# Mutating a nanobody against UPF0102 protein HYY90_01705

The target was UPF0102 protein HYY90_01705, from unclassified Candidatus Omnitrophota.

Target sequence: MATEPQRRLNGRTSSRQQLGARSEELAARVLTSRGYRIAARNVRYPVGELDLVAWDGDTLCFVEVRATSSSQWGGGLASITPDKRRRLIRAARWYLARGAEPPREVRFDVVAIQWDVPASPTSELVQGAFTAD

Starting nanobody, numbered sequentially along the chain: QVQLVESGGALVQPGGSLRLSCAASGFTSSIEVVRWYRQAPGKEREWVAGIIIGSDYTSYEDSVEGRFTISRDDARNTVYLQMNSLKPEDTAVYYCAAYASTPSRINRFYWGQGTQVTVSS

Predicted complex (target, then binder):
């Protein structure tokens, strides 16, 4: 019983998946409006995943997309747990072990998106949200 | 001063072997990723191989896979590129590049000056 209507009735997973996809699309638009060039999306490795990889000039940025439908905000929306940070850093290293275009610098950015008004979400780009060390 | 120094470049005959070294000094933080690049006369620099320090992950450009092996000596803080079955097309200046974080939290790639490999009769 996994029809589309049934999935909407069990809606948290479907709503979260839809929110995730919408959030990543919005984040990509935020980045390109700021002059970034998207290099990759949804990169998966055994050690972790990368939401967006994008160039900000000569800086290669690993961009984590964070989203909530709650009106609660705080430093936590832009902040990353230690475990998530470790997984992002591991996945970034796998990405960095190859590639034709060498970055000069590397940075970890966050796009935080708040869907408390679904037709008018707010977003924040936090450049250099954390470092690998 | 942070420095990467490549060595081991030489003139070798086709079919020969050569081991390049990339020695790191002056780093205050751990090197995390090392890549080898090469640049032949009149061509763009191309990626050759990469290694993640502290893991078994290595990667290679298609034309060198099976012939080249990247490895590390942790005690010497040195990365090697073992090149076997060398061909004239492998003639190039070889560069290492290392990704490392600094105390100032800036993550960047550092480059060596290069070592010349010539494969010729």
């Amino acid at each position: 019983m996994a029809t589309e209507p049934q999935r909407r009735l069990n809606g948290r997973t479907s709503s979260r998946q839809q929110l995730g996809a919408r959030s990543e699309e919005l984040a990509a638009r935020v980045l390109t409006s700021r002059g970034y060039r998207i290099a990759a999306r949804n990169v998966r490795y055994p050690v972790g995943e990368l939401d967006l990889v994008a160039w900000d000039g000569d800086t290669l940025c690993f961009v984590e997309v964070r989203a909530t439908s709650s009106s609660q905000w705080g430093g936590g929306l832009a902040s990353i747990t230690p475990d998530k940070r470790r997984r992002l850093i591991r996945a970034a290293r796998w990405y960095l072990a190859r590639g034709a275009e060498p970055p000069r610098e590397v940075r970890f950015d966050v796009v935080a998106i708040q869907w408390d008004v679904p037709a008018s979400p707010t977003s924040e780009l936090v450049q250099g949200a954390f470092t690998a060390d | 001063q942070v420095q990467l120094v490549e060595s081991g470049g030489a003139l070798v005959q086709p079919g020969g072997s050569l081991r390049l070294s990339c020695a790191a000094s002056g780093f205050t933080s751990s090197i995390e990723v090392v890549r080898w690049y090469r640049q032949a006369p009149g061509k763009e620099r191309e990626w050759v191989a990469g290694i993640i320090i502290g893991s078994d992950y290595t990667s290679y450009e298609d034309s060198v896979e099976g012939r080249f092996t990247i490895s590390r000596d942790d005690a010497r803080n040195t990365v090697y590129l073992q090149m076997n079955s060398l061909k004239p097309e492998d003639t190039a200046v070889y560069y290492c590049a290392a990704y490392a974080s600094t105390p100032s939290r800036i993550n960047r790639f550092y480059w060596g000056q290069g070592t010349q490999v010539t494969v010729s009769s």

Every structure and every change in binding described here came from computation, not from measurement.

1. The first candidate carried E32Q, R105K and I106R. In the nanobody's CDR1, E32 had formed a salt bridge with target R93, while in CDR3, R105 and I106 had rested against target T131 and E105, respectively. The candidate was a better predicted binder and became the running best. Q32 hydrogen-bonded to target R93, K105 leaned on target D133, and R106 paired with the negative charge of target E105. Any of the three mutations could have helped.

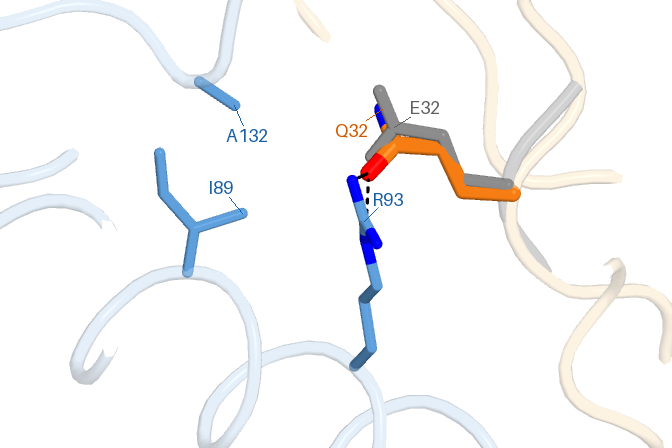
E32Q with target I89, R93 and A132, showing the old side chain in gray, the new one in orange and the target's residues in blue. Each close-up shows one of several predicted models, with close polar atoms joined by dashes; some don't hold up in repeat predictions, and the text doesn't count them.

2. Next came I52M, Y57V, S59I and Y99M. In CDR2, I52 had covered R93, W94 and A97 on a target helix, Y57 had touched the latter two, and S59 had hydrogen-bonded to that alanine's backbone. In CDR3, Y99 had met target L96 and V106. This candidate ranked far lower and was dropped. M99 kept those partners, but the three new CDR2 residues all lost target A97, suggesting that the helix was less well covered.

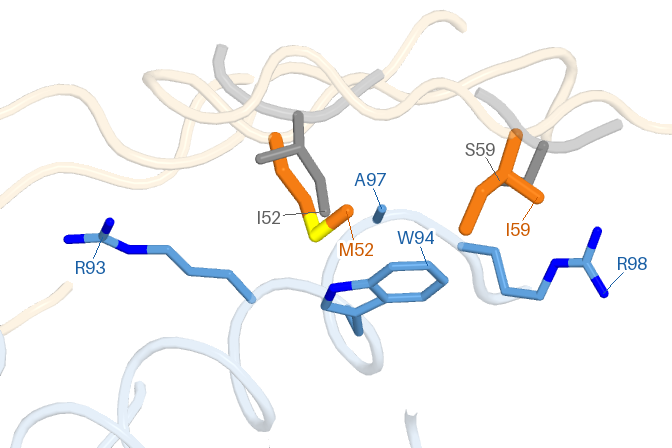
I52M and S59I beside target R93, W94, A97 and R98.

3. G54N in CDR2 was combined with S101L, N107L and F109L in CDR3. G54 had made no steady contact, and S101 had only grazed target D133. N107 and F109 had formed backbone hydrogen bonds with target V106 and R104, with F109 also touching target L96, P102 and P103. The combination ranked higher and was carried forward. Those backbone bonds survived, L101 lay against target A132 and D133, and both L107 and Q32 reached that alanine, while N54 remained unengaged. Closer packing around the target's C-terminus was a plausible reason, though no mutation was isolated.

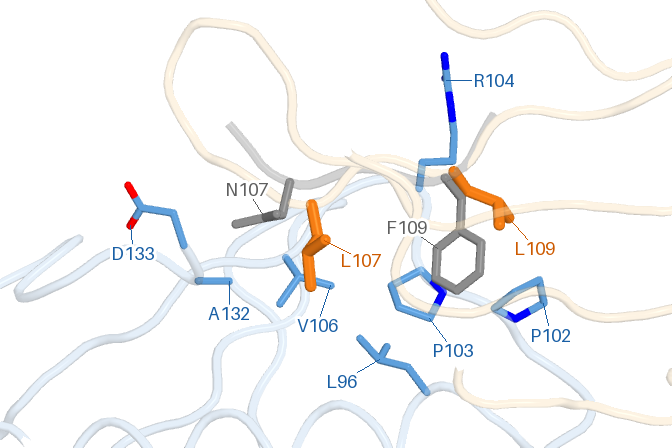
N107L and F109L among target L96, P102, R104, V106 and A132.

4. The fourth candidate introduced V33L, R106P and L107R. V33, in CDR1, had sat against target R93, L96 and A97. R106 now lay near the like-charged target R107, and L107 had held target V106 and A132. The result was a far poorer predicted binder, and it was discarded. No reliable pose emerged, so contacts could not explain the drop. Proline might have distorted CDR3, or the larger side chains might have fitted badly.

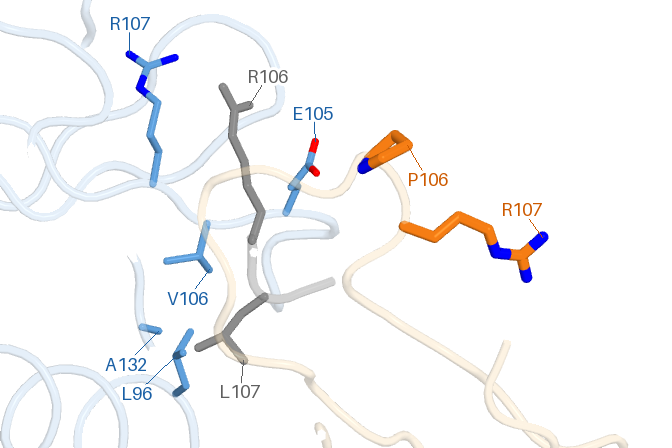
L107R and R106P laid onto the earlier design's pose, near target E105, V106, R107 and A132.

5. Y57F came with two reversions, L101S and L109F. Y57 had touched target W94 and A97, L101 target A132 and D133, and L109 target P102 and R104. This candidate ranked far below the running best, which stayed. F57 and F109 preserved their contacts, whereas S101 exchanged the leucine's packing for a hydrogen bond to the backbone of target A132. Y99 also lost a hydrogen bond to the backbone of target P103. The CDR3 mutations thus seemed the likelier cause.

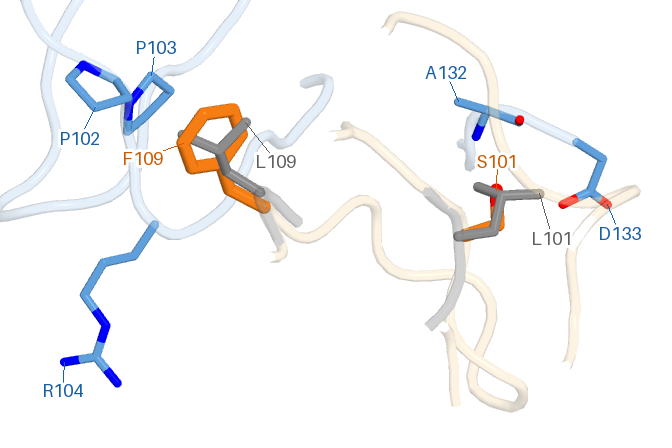
L109F and L101S with target P102, P103, R104, A132 and D133.

6. Candidate six contained I52F, Y99A and R106D. I52 had lain along the target helix, Y99 against target L96 and P103, and R106 near target R107. It ranked far lower and was set aside. The complex could not be modelled with confidence, leaving only conjecture: phenylalanine may have crowded the helix, and alanine may have left a hollow where the tyrosine ring had been.

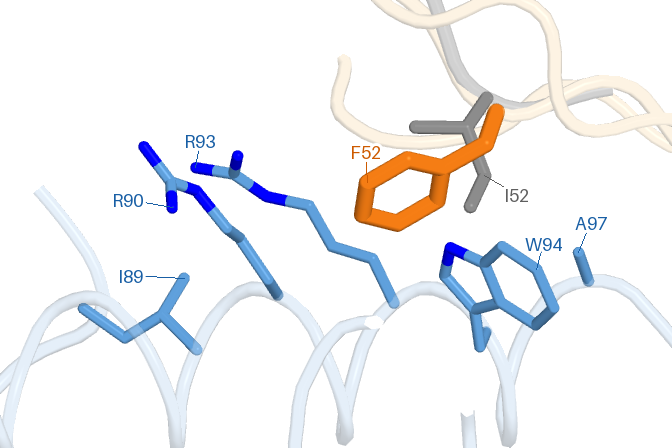
I52F superimposed on the earlier design's pose, with target I89, R90, R93, W94 and A97.

7. R106F alone replaced the binder arginine that sat close to target R107. The ranking was essentially unchanged, and the running best kept its arginine. F106 rested against target R107, and K105 gained a backbone hydrogen bond with target A132. Relieving the apparent charge repulsion seemed to be worth little here.

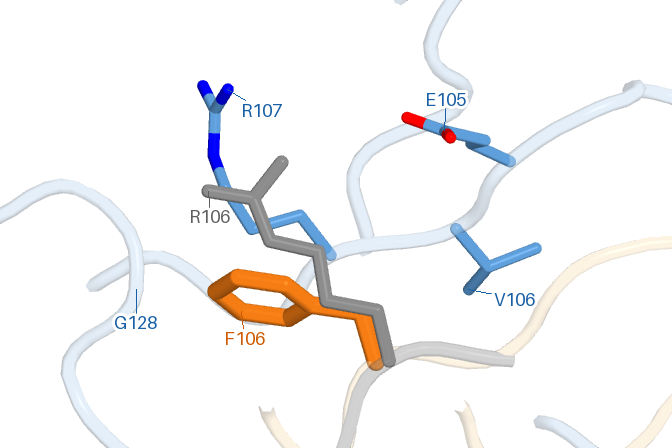
R106F beside target E105, V106, R107 and G128.

8. Q32E restored the original glutamate, replacing a glutamine that had hydrogen-bonded to target R93 and to the backbone of target A132. This single mutation made a far poorer predicted binder, so Q32 stayed. The salt bridge to target R93 returned, but the bond to target A132 vanished, as did contacts of V33, L101 and K105 with target L96, D133 and T131, respectively. A negative charge probably suited this spot poorly, so near the target's acidic end.

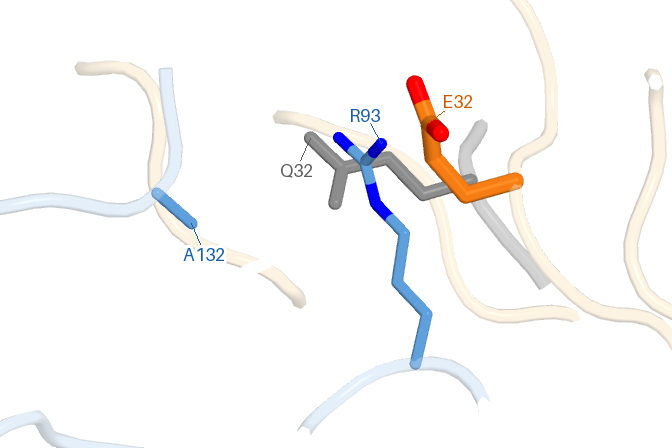
Q32E with target R93 and A132.

9. I52W, L101I, R106T and L107K arrived together. I52 had contacted the target helix and L101 the target's last two residues, while R106 had neighboured target R107, and L107 had engaged target V106 and A132. Ranking far lower, the candidate was not kept. Its pose was too uncertain to interpret, although a bulky tryptophan against the helix and a lysine in nonpolar surroundings were both possible liabilities.

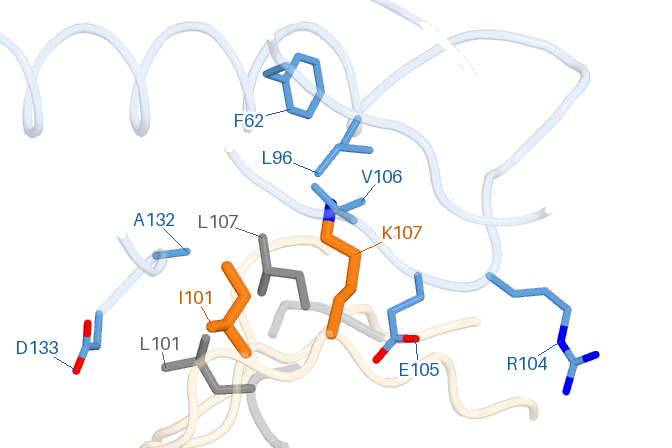
L107K and L101I placed on the earlier design's pose, near target L96, V106, A132 and D133.

10. R108L changed a CDR3 arginine that had formed a salt bridge with target E105. A better predicted binder resulted, and it took over as the running best. L108 lay against target E105, while L107 lost touch with target A132. In this design, binder R106 supplied the salt bridge to that glutamate. One arginine may have been enough, with leucine adding nonpolar contact and easing the crowding of positive charge.

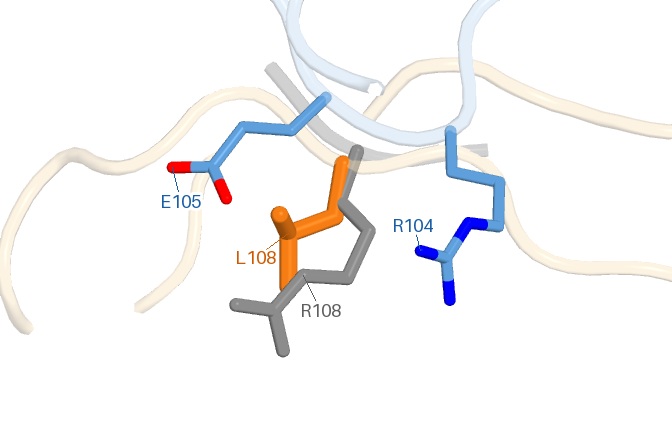
R108L next to target R104 and E105.

11. The next mutations were R35Y, I52E and Y57L. R35, in CDR1, had hydrogen-bonded to the backbone of target L96, R98 and G99. I52 and Y57 had covered the helix, with Y57 now also bonding to target R98. The candidate ranked far lower and went no further. Its pose shifted: Y35 touched target R93, E52 formed a salt bridge with that arginine, and L57 had no lasting contact. The new charge pair apparently could not replace the lost hold on the helix's end.

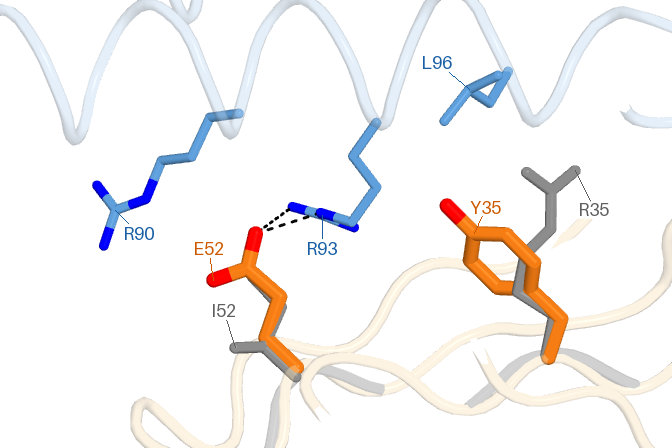
R35Y and I52E with target R90, R93 and L96, the old binder overlaid on the new pose.

12. R106L removed the arginine now paired with target E105. The candidate was a poorer predicted binder, and R106 was retained. L106 only brushed target E105 and V106. Phenylalanine had been tolerated here while binder R108 still supplied the salt bridge, so the difference may have come from losing the glutamate's remaining charged partner.

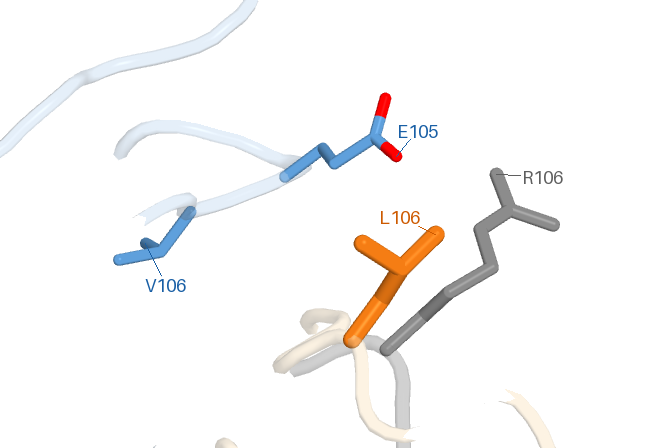
R106L alongside target E105 and V106.

13. Q32Y, R35W, Y57M and L107I followed. Q32 had linked target R93 and A132, R35 had bonded to the backbone at the helix's end, Y57 had met target W94, A97 and R98, and L107 had paired with target V106. This set ranked far lower, leaving the running best in place. I107 kept its pairing, but Y32 scarcely reached target R93, and M57 touched only target W94. W35 lost the bonds to target R98 and G99. As in candidate 11, an aromatic ring seemed a poor substitute for arginine's hydrogen-bond donors, though neither candidate isolated that change.

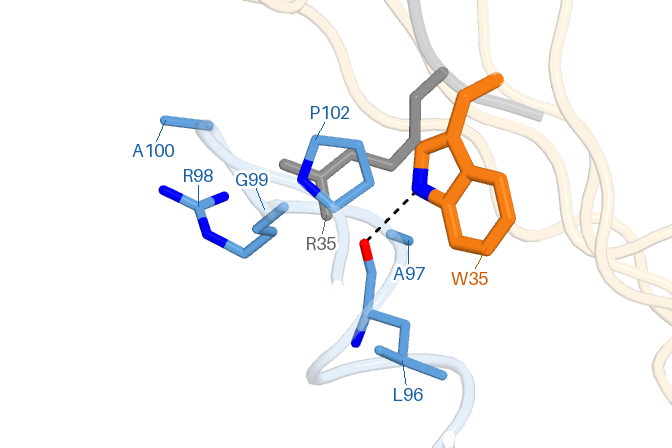
R35W with target L96, A97, R98, G99, A100 and P102.

14. K105Y, L107Y and L109F put three aromatic residues into CDR3. K105 had touched target T131 and formed a salt bridge with target D133, while the leucines had paired with the backbone of target V106 and R104. The candidate ranked lower and was dropped. Backbone pairing persisted, but Y105 turned to target R85, I89 and F130, and Y107 added target L96 and F108. Both Q32 and L101 lost target A132, so the new contacts perhaps came at the expense of the C-terminal ones.

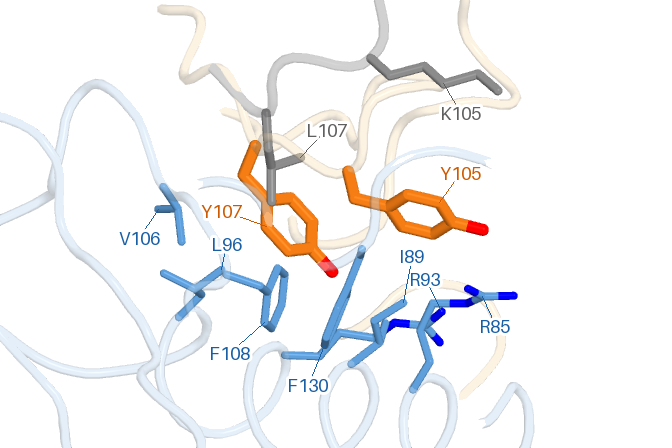
L107Y and K105Y among target R85, I89, L96, V106, F108 and F130.

15. Another candidate combined Q32F, Y99F and K105R. Q32 had hydrogen-bonded to target R93 and A132, Y99 had bonded to the backbone of target P103, and K105 had paired with target D133. It ranked about level with the running best and was not adopted. The phenylalanines packed against the same partners without hydrogen bonds, and R105 kept the salt bridge. R35 lost its bonds to target R98 and G99, while framework Y37 gained one to the backbone of target A100. Gains and losses may have cancelled out.

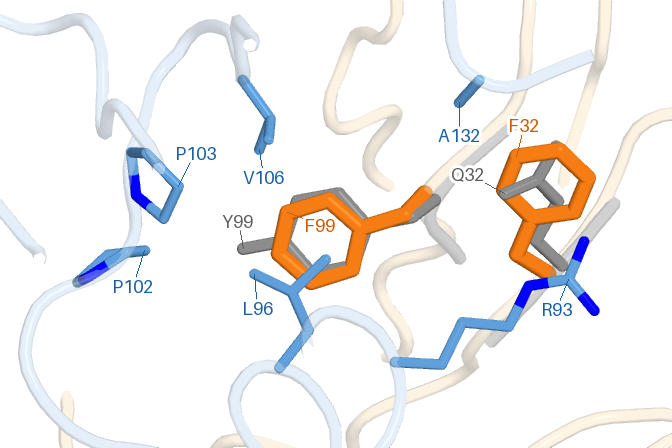
Y99F and Q32F with target R93, L96, P103, V106 and A132.

16. Y57F, this time alone, removed the hydroxyl from a tyrosine that had rested on target W94 and A97 and hydrogen-bonded to target R98. Predicted binding was about the same, and Y57 stayed. F57 kept the ring contacts without the hydrogen bond, suggesting that the ring mattered more. This also supported attributing the drop in candidate 5 to its CDR3 reversions.

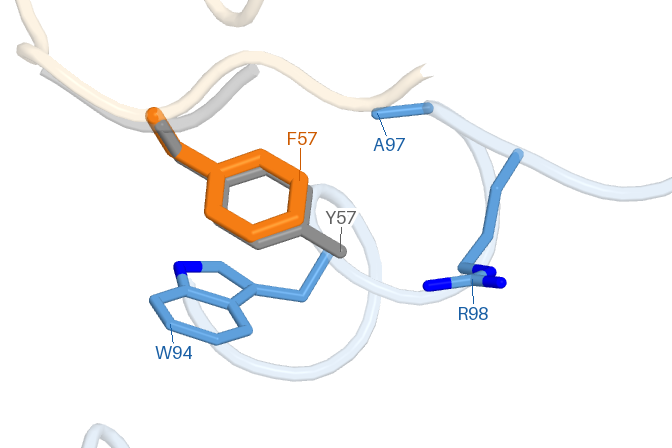
Y57F beside target W94, A97 and R98.

The best design overall was candidate 10, a far better predicted binder than the start, with a confidently modelled interface. It carried E32Q, G54N, S101L, R105K, I106R, N107L, R108L and F109L.

Final sequence: QVQLVESGGALVQPGGSLRLSCAASGFTSSIQVVRWYRQAPGKEREWVAGIIINSDYTSYEDSVEGRFTISRDDARNTVYLQMNSLKPEDTAVYYCAAYALTPSKRLLLYWGQGTQVTVSS

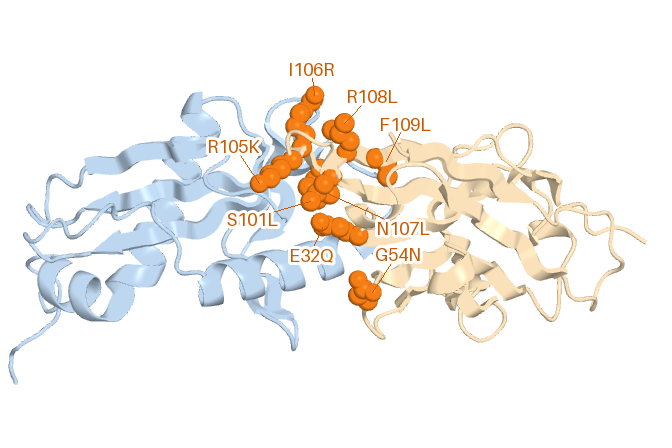
The whole final complex, with the target in pale blue, the binder in pale orange and the side chains that differ from the start as orange spheres.

Along the target helix, the predictions favored nonpolar cover from binder V33 and I52, with an aromatic ring at 57. At the helix's end, R35 and S59 supplied hydrogen bonds to the target backbone, while framework W47 and Y37 contacted the adjoining loop. Binder position 32 did best uncharged, as glutamine or, alongside other mutations, phenylalanine.

In CDR3, the predictions favored an aromatic residue at 99 and leucines at 101, 107, 108 and 109, with backbone pairing to target V106 and R104. They also favored positive side chains at binder 105 and 106, facing target D133 and E105. The clearest things to avoid were glutamate at 32 and leaving target E105 without a charged partner. Replacing R35 or I52, or putting a positive charge at binder 107, always accompanied a large predicted loss, but those mutations were only tried in combinations.